User: The target is a HIT domain-containing protein, with this sequence: MSQKLYENDYFYIEKENALIPWVKIFTQKPYKELSDCDSVTQEVLLKAMLVVEETMRFYYNPKKINIAMFGNYIPHLHIHVMARFEEDSHFPESMWGIKQRESNLHLPSFDNFVTILHDKLRS

The starting design is a 63-residue minibinder: MIIVKKTKIGDDEYMYTIYYVDKDGDYDFPLFEVQFYSDDEDEDEKNLAAAVAFAKRYVALLQ

The two are predicted to dock like this:
């Protein structure tokens, strides 16, 4: 039940349902692997990743940003961008690792984050 | 700095994890991680090279 937060001709962004701020950037074309992806799309992805990371740092002030790309069972190139906090459920482990605690996060509005993100992605 | 880990997960099946880590901290929590599965050694080399190049480009943008 993911919804698209933003899209253009090259990529779209979906929210991951989690207590941390976490989005996925998908290529519009269903590239199975990074090595199949053309240089123009790669450049657009790199810039989008940077904007998302910088907006998360500005808005959420997290301990770390994690970025991950997996080619596991979904044959569609996408990039995870996650704001990590010492109080999140898995820190310092990856979000796919062993849960460490119940999340104890009090974060500002995700809707406002999306508004700021939209503005930065359009410029 | 780049760290590459190759893990065998079955007969002729491997998982590659590429970490880009900041050298400034006491422990290296990854800034950027790429994983992919492969059961084709020729494709592994191509996919690994592409992933390393992409990670290097992204880290350069953060500078």
């Amino acid at each position: 039940m993911s919804q698209k937060l933003y899209e253009n001709d090259y990529f779209y962004i979906e929210k991951e349902n989690a207590l941390i701020p976490w989005v996925k950037i998908f290529t519009q074309k269903p590239y199975k692997e990074l090595s199949d992806c053309d240089s123009v799309t790669q450049e657009v992805l790199l810039k989008a990743m940077l904007v998302v990371e910088e907006t998360m740092r500005f808005y959420y002030n997290p301990k770390k940003i994690n970025i991950a790309m997996f080619g596991n069972y979904i044959p569609h190139l996408h990039i995870h961008v996650m704001a990590r906090f010492e109080e999140d459920s898995h820190f310092p482990e990856s979000m796919w690792g062993i849960k460490q605690r119940e999340s104890n996060l009090h974060l500002p509005s995700f809707d406002n984050f999306v508004t700021i993100l939209h503005d930065k992605l359009r410029s | 700095m780049i760290i590459v880990k190759k893990t065998k997960i079955g007969d002729d099946e491997y998982m590659y994890t590429i970490y880009y880590v900041d050298k400034d901290g006491d422990y290296d929590f990854p800034l950027f991680e790429v994983q992919f599965y492969s059961d084709d050694e020729d494709e592994d080399e191509k996919n690994l090279a592409a992933a390393v190049a992409f990670a290097k480009r992204y880290v350069a943008l953060l500078q």

How does it sit?

Expert: Every structure and outcome here is computed, not measured. The binder's third strand makes backbone hydrogen bonds with target I67, M69 and G71. Its helix lies across a hydrophobic patch that includes target L34, L46 and M49.

User: The first trial is Q35R. What does it do?

Expert: Binder Q35 bonds through its backbone to target M69 and G71 and touches F70. The variant is predicted to bind far worse. It has no reliable pose, and the contacts don't explain why.

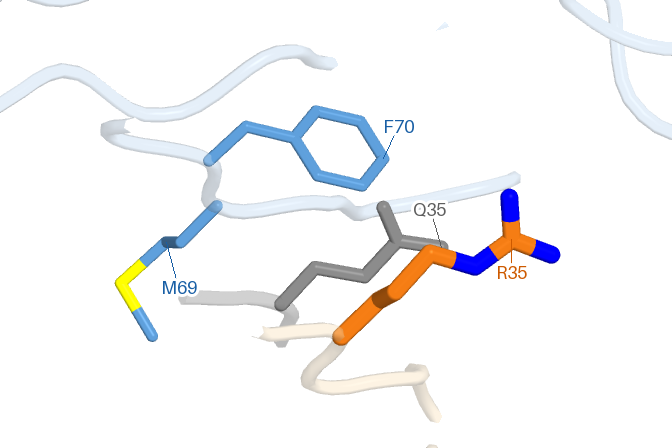
Q35R beside target M69 and F70, with the old side chain gray, the new one orange and target residues blue. In every panel, a dashed line is a polar contact in that particular model; only those that persist from model to model count as bonds in the text.

User: What about Y58F?

Expert: Binder Y58 rests against target L46, M49, L50 and I67, hydrogen-bonding to E53 and the M49 backbone. The replacement is a large predicted loss, with no dependable placement. Phenylalanine lacks the hydroxyl, which probably anchors the ring.

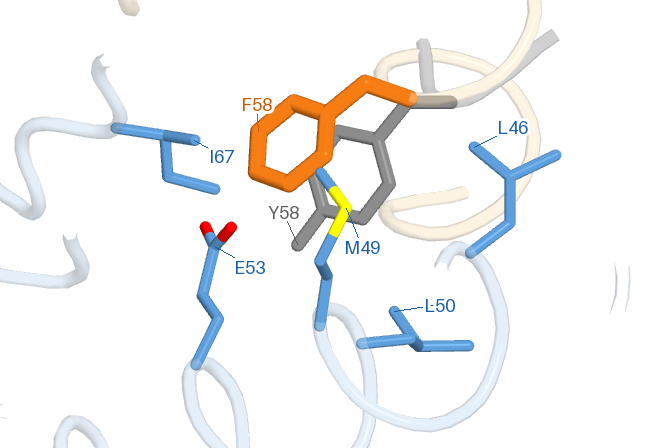
Y58F laid onto the earlier pose, with target L46, M49, L50, E53 and I67.

User: And F29L?

Expert: Binder F29, in a loop, touches target K64, N66, F91 and P92. Predicted binding stays about the same. Leucine keeps K64 and F91 while contacts elsewhere shuffle, so the ring seems dispensable. The starting design remains the current lead.

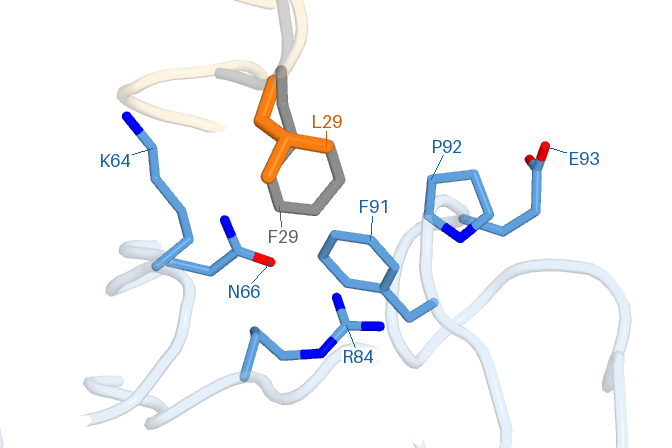
F29L near target K64, N66, F91 and P92.

User: How does F32L fare?

Expert: Binder F32, on the pairing strand, lies against target M49 and I67. Leucine there is computed to be strongly unfavorable. The pose becomes uncertain, perhaps because a smaller side chain underfills this hydrophobic spot.

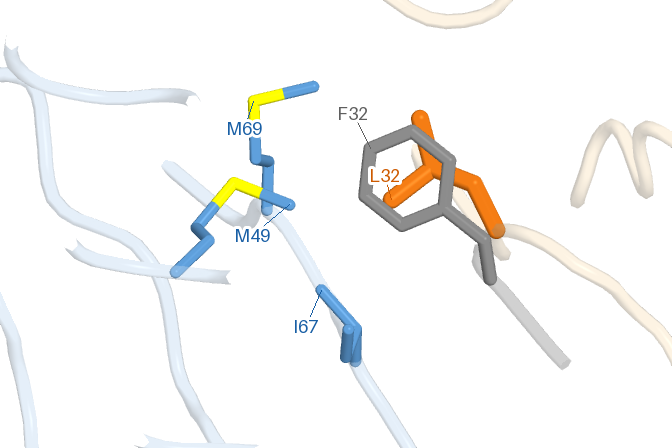
F32L with target M49, I67 and M69.

User: What happens with N47H?

Expert: Binder N47, on the helix, touches target E33 and hydrogen-bonds to S35. The prediction is essentially unchanged. Histidine keeps both contacts, suggesting either polar group serves, but it is not adopted.

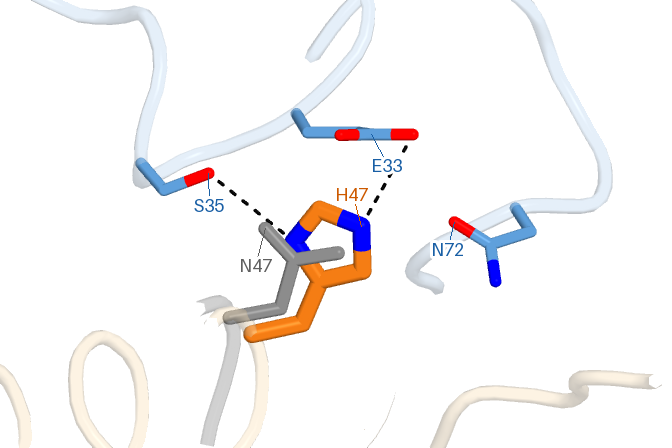
N47H near target E33, S35 and N72.

User: And D22G?

Expert: Binder D22 sits in a loop without steady target contact. The variant is expected to be a much weaker binder, and has no trustworthy pose. Contacts don't explain this; glycine may loosen the loop.

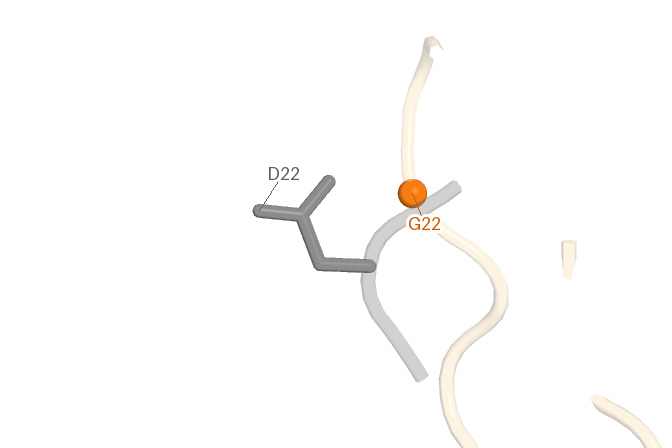
D22G laid onto the earlier pose, with no target residue close enough to draw.

User: What about E45L?

Expert: Binder E45, on the helix, makes no lasting target contact. With leucine, the design is predicted to bind far more weakly. Its placement is unresolved, for reasons the contacts don't reveal.

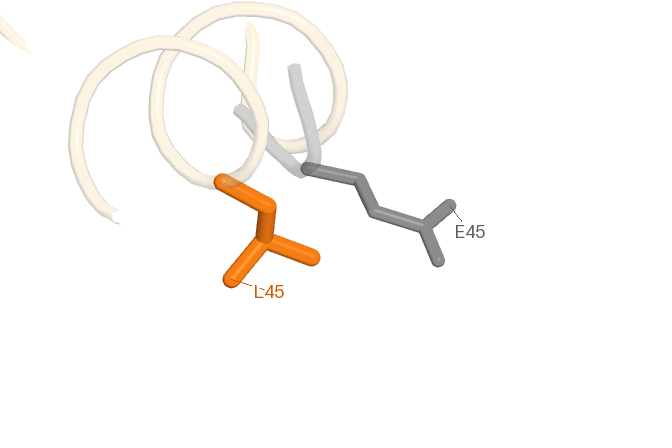
E45L, with no target residue close enough to draw.

User: What if V34I, K46P, Y58F and L62I come together?

Expert: Binder V34 touches target M69, K46 touches S35, Y58 spans the patch and bonds to E53, and L62 grazes L50 and E53. The set is computed to be highly unfavorable, with no settled pose. Y58F alone was already a large predicted loss, and proline may disrupt the helix, but the blame cannot be divided.

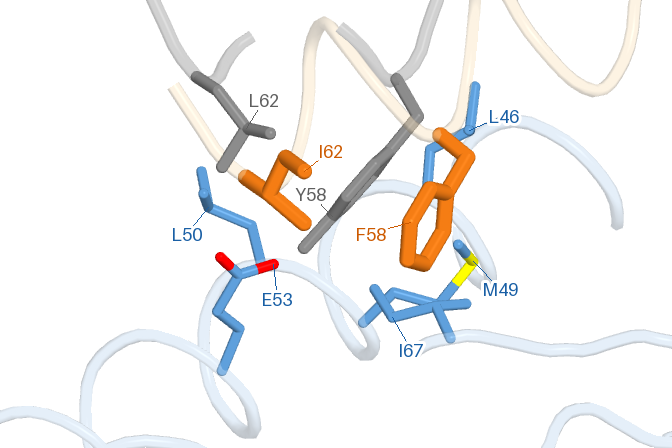
Y58F and L62I laid onto the earlier pose, with target L46, M49, L50, E53 and I67.

User: And L31I, A51S, A55M and L62R?

Expert: Binder L31 pairs its backbone with target I67, A51 grazes L34, A55 has no steady contact, and L62 brushes L50 and E53. This combination is predicted to bind better and becomes the current lead. Binder R62 forms a salt bridge with target E53, despite nearing the positive target R57, while the other three behave as before. The bridge plausibly helps, though no replacement is isolated.

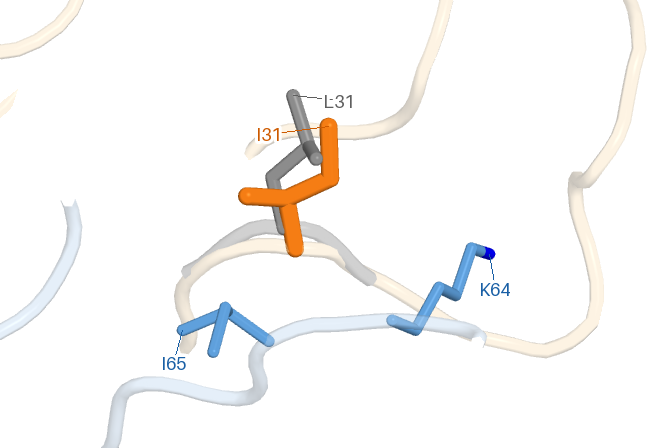
L31I beside target K64 and I65.

User: What does F54P do?

Expert: Binder F54 nestles among target L34, L46, M49, M69 and I79. Proline brings a steep predicted loss and no credible pose. It probably both empties the pocket and distorts the helix.

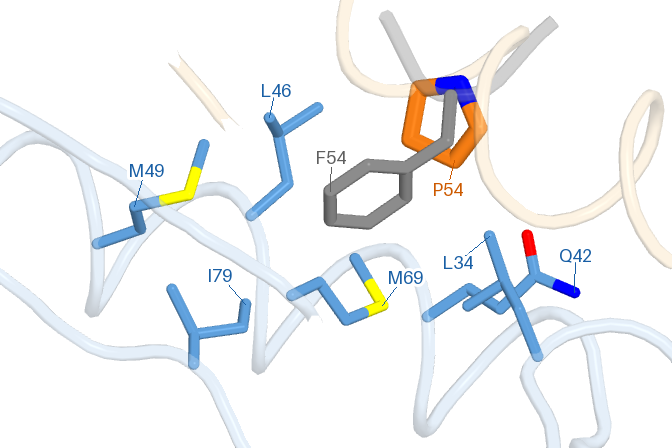
F54P laid onto the earlier pose, with target L34, L46, M49, M69 and I79.

User: What about Q35R on the current lead?

Expert: Binder Q35 still pairs with target M69 and G71 and touches F70. This variant is predicted to bind more tightly and is carried forward. Arginine keeps those contacts. Elsewhere, binder Y27 gains a backbone bond to target K64, binder P30 meets target E53 and I65, and binder F29 loses packing. Given the first trial, the effect apparently depends on the surrounding sequence.

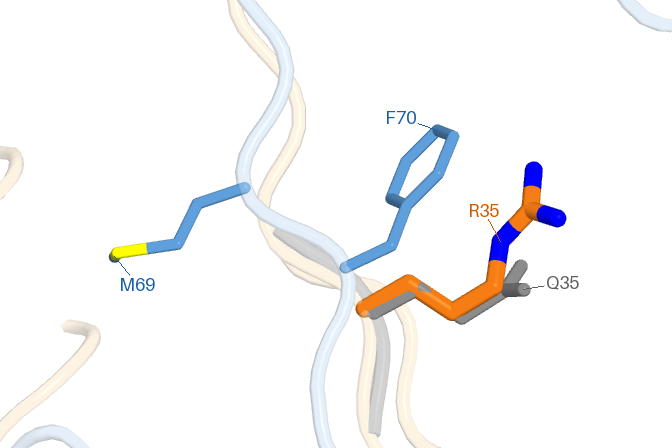
Q35R with target M69 and F70.

User: And Y58F in this background?

Expert: Binder Y58 covers target L46, M49, L50 and I67, bonding to E53 and the M49 backbone. The variant is predicted to bind much worse. Phenylalanine keeps the hydrophobic contacts but loses both hydrogen bonds, and other helix contacts with target L34 and I79 slip. That again points to the hydroxyl as an anchor.

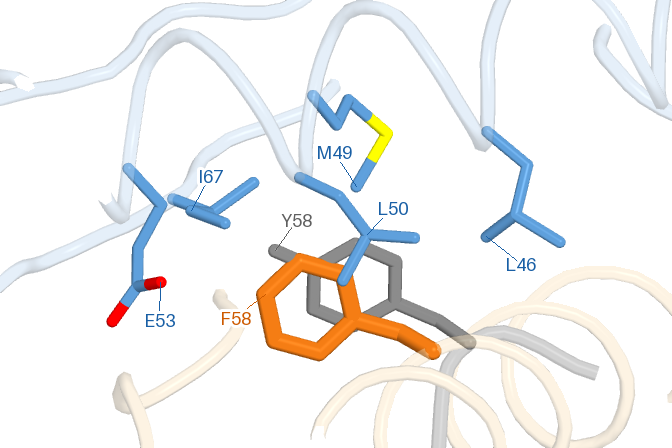
Y58F among target L46, M49, L50, E53 and I67.

User: How about N47G, A50T, F54H and R62G?

Expert: Binder N47 bonds to target L34 and S35, A50 lies against both, F54 fills the pocket, and R62 bridges to E53. Together they are expected to make a far weaker binder, with no convincing pose. A more polar ring in the pocket and the removal of two bonding side chains could each contribute.

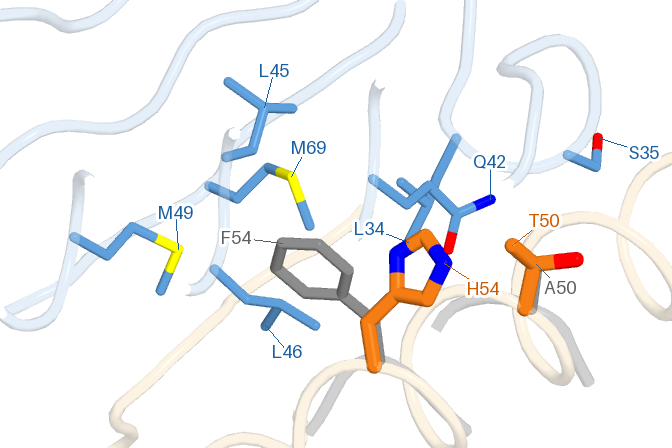
F54H and A50T laid onto the earlier pose, with target L34, S35, L46, M49 and M69.

User: And D44G?

Expert: Binder D44, on the helix, has no steady target contact. The replacement is a predicted gain and joins the current lead. Glycine makes no steady contact either, and binder R57 loses a hydrogen bond to target Q42, so the contacts don't explain it.

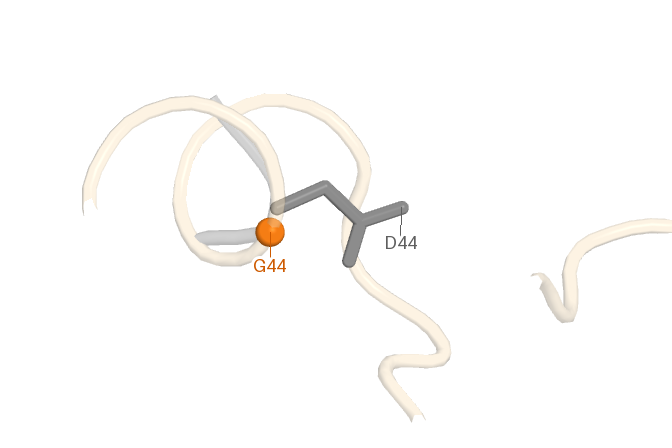
D44G, with no target residue close enough to draw.

User: What about Y27T, E33D, R35K and F36V?

Expert: Binder Y27 makes a backbone bond to target K64, E33 pairs with I67 and M69, R35 pairs with M69 and G71, and F36 grazes G71 and N72. The set is computed to be very unfavorable. Of those bonds, only the one from binder position 33 to target M69 survives, and binder N47 loses a bond to target S35. Frayed strand pairing is the likely cause, though no single replacement can be blamed.

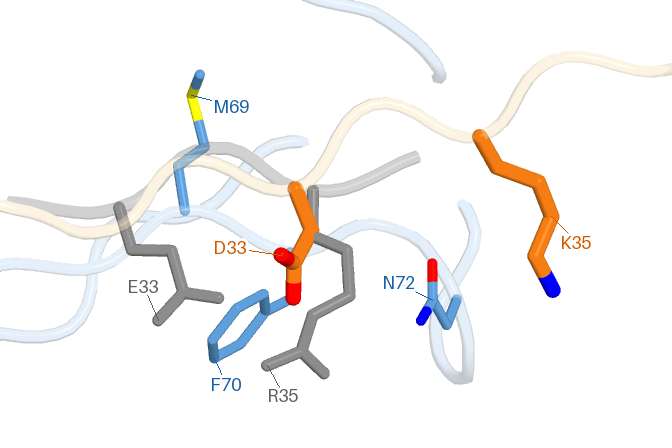
E33D and R35K with target M69, F70 and N72, the old binder laid onto the new pose.

User: What does F29L do now?

Expert: Binder F29 has a backbone bond to target K64. Predicted binding holds about level. Leucine keeps the bond and touches target K64, N66, R84 and F91, so extra packing here seems to add little. The current lead stands.

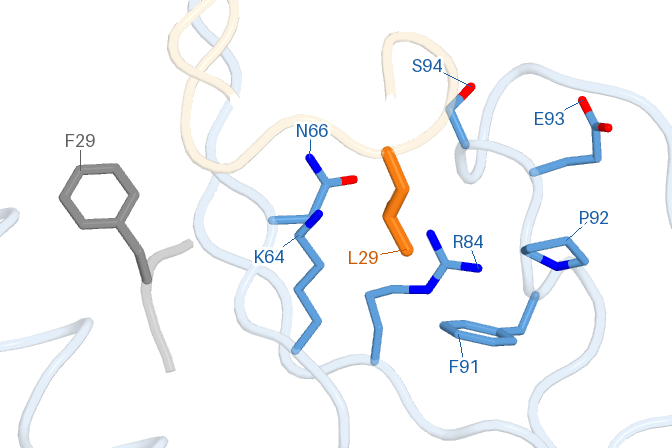
F29L near target K64, N66, R84 and F91, the old binder laid onto the new pose.

User: And V59I?

Expert: Binder V59, on the helix, has no steady target contact. Little change is predicted, and valine stays. Isoleucine also remains clear of the target, which probably explains it.

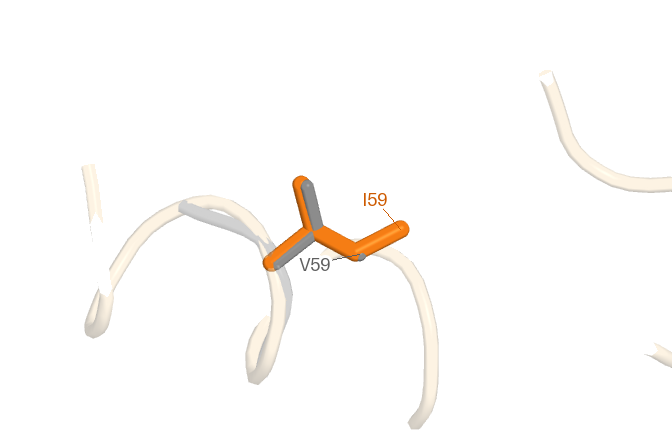
V59I, with no target residue close enough to draw.

User: What about V34I alone?

Expert: Binder V34 touches target M69. The replacement is computed to be roughly neutral and is not kept. Isoleucine preserves that contact, and both branched side chains likely suit the strand.

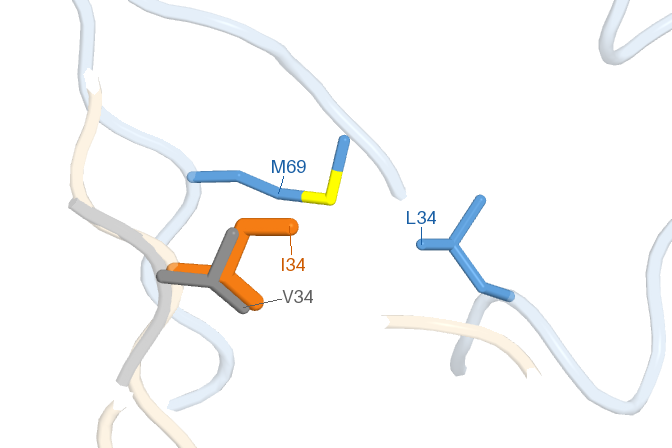
V34I beside target L34 and M69.

User: Which design is best overall?

Expert: The one carrying L31I, Q35R, D44G, A51S, A55M and L62R, which is predicted to bind far better than the start, with a confidently modelled interface: MIIVKKTKIGDDEYMYTIYYVDKDGDYDFPIFEVRFYSDDEDEGEKNLAASVAFMKRYVALRQ

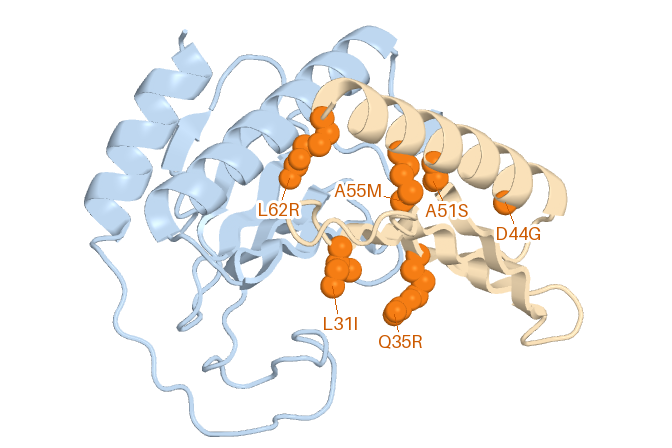
The final complex, with the target pale blue, the binder pale orange and side chains differing from the start as orange spheres.

User: What does this target want from a binder?

Expert: The predictions favor a strand whose backbone at binder positions 31, 33 and 35 pairs with target I65, I67, M69 and G71. They favor binder F32 and F54 against the hydrophobic surface around target M49, and binder Y58 with its hydroxyl reaching target E53.

Around that core, the best design bridges binder R57 to target E43 and binder R62 to target E53, though neither bridge is tested alone. Binder position 47 accepts asparagine or histidine beside target S35, while 29, 34 and 59 tolerate similar hydrophobic side chains.

They disfavor shrinking binder F32, putting proline at 54, removing the hydroxyl at 58 or disturbing the strand pairing. Context matters too: arginine at binder position 35 is favored only in the later background, and positions without steady contact, such as 22, 44 and 45, can shift predicted binding either way.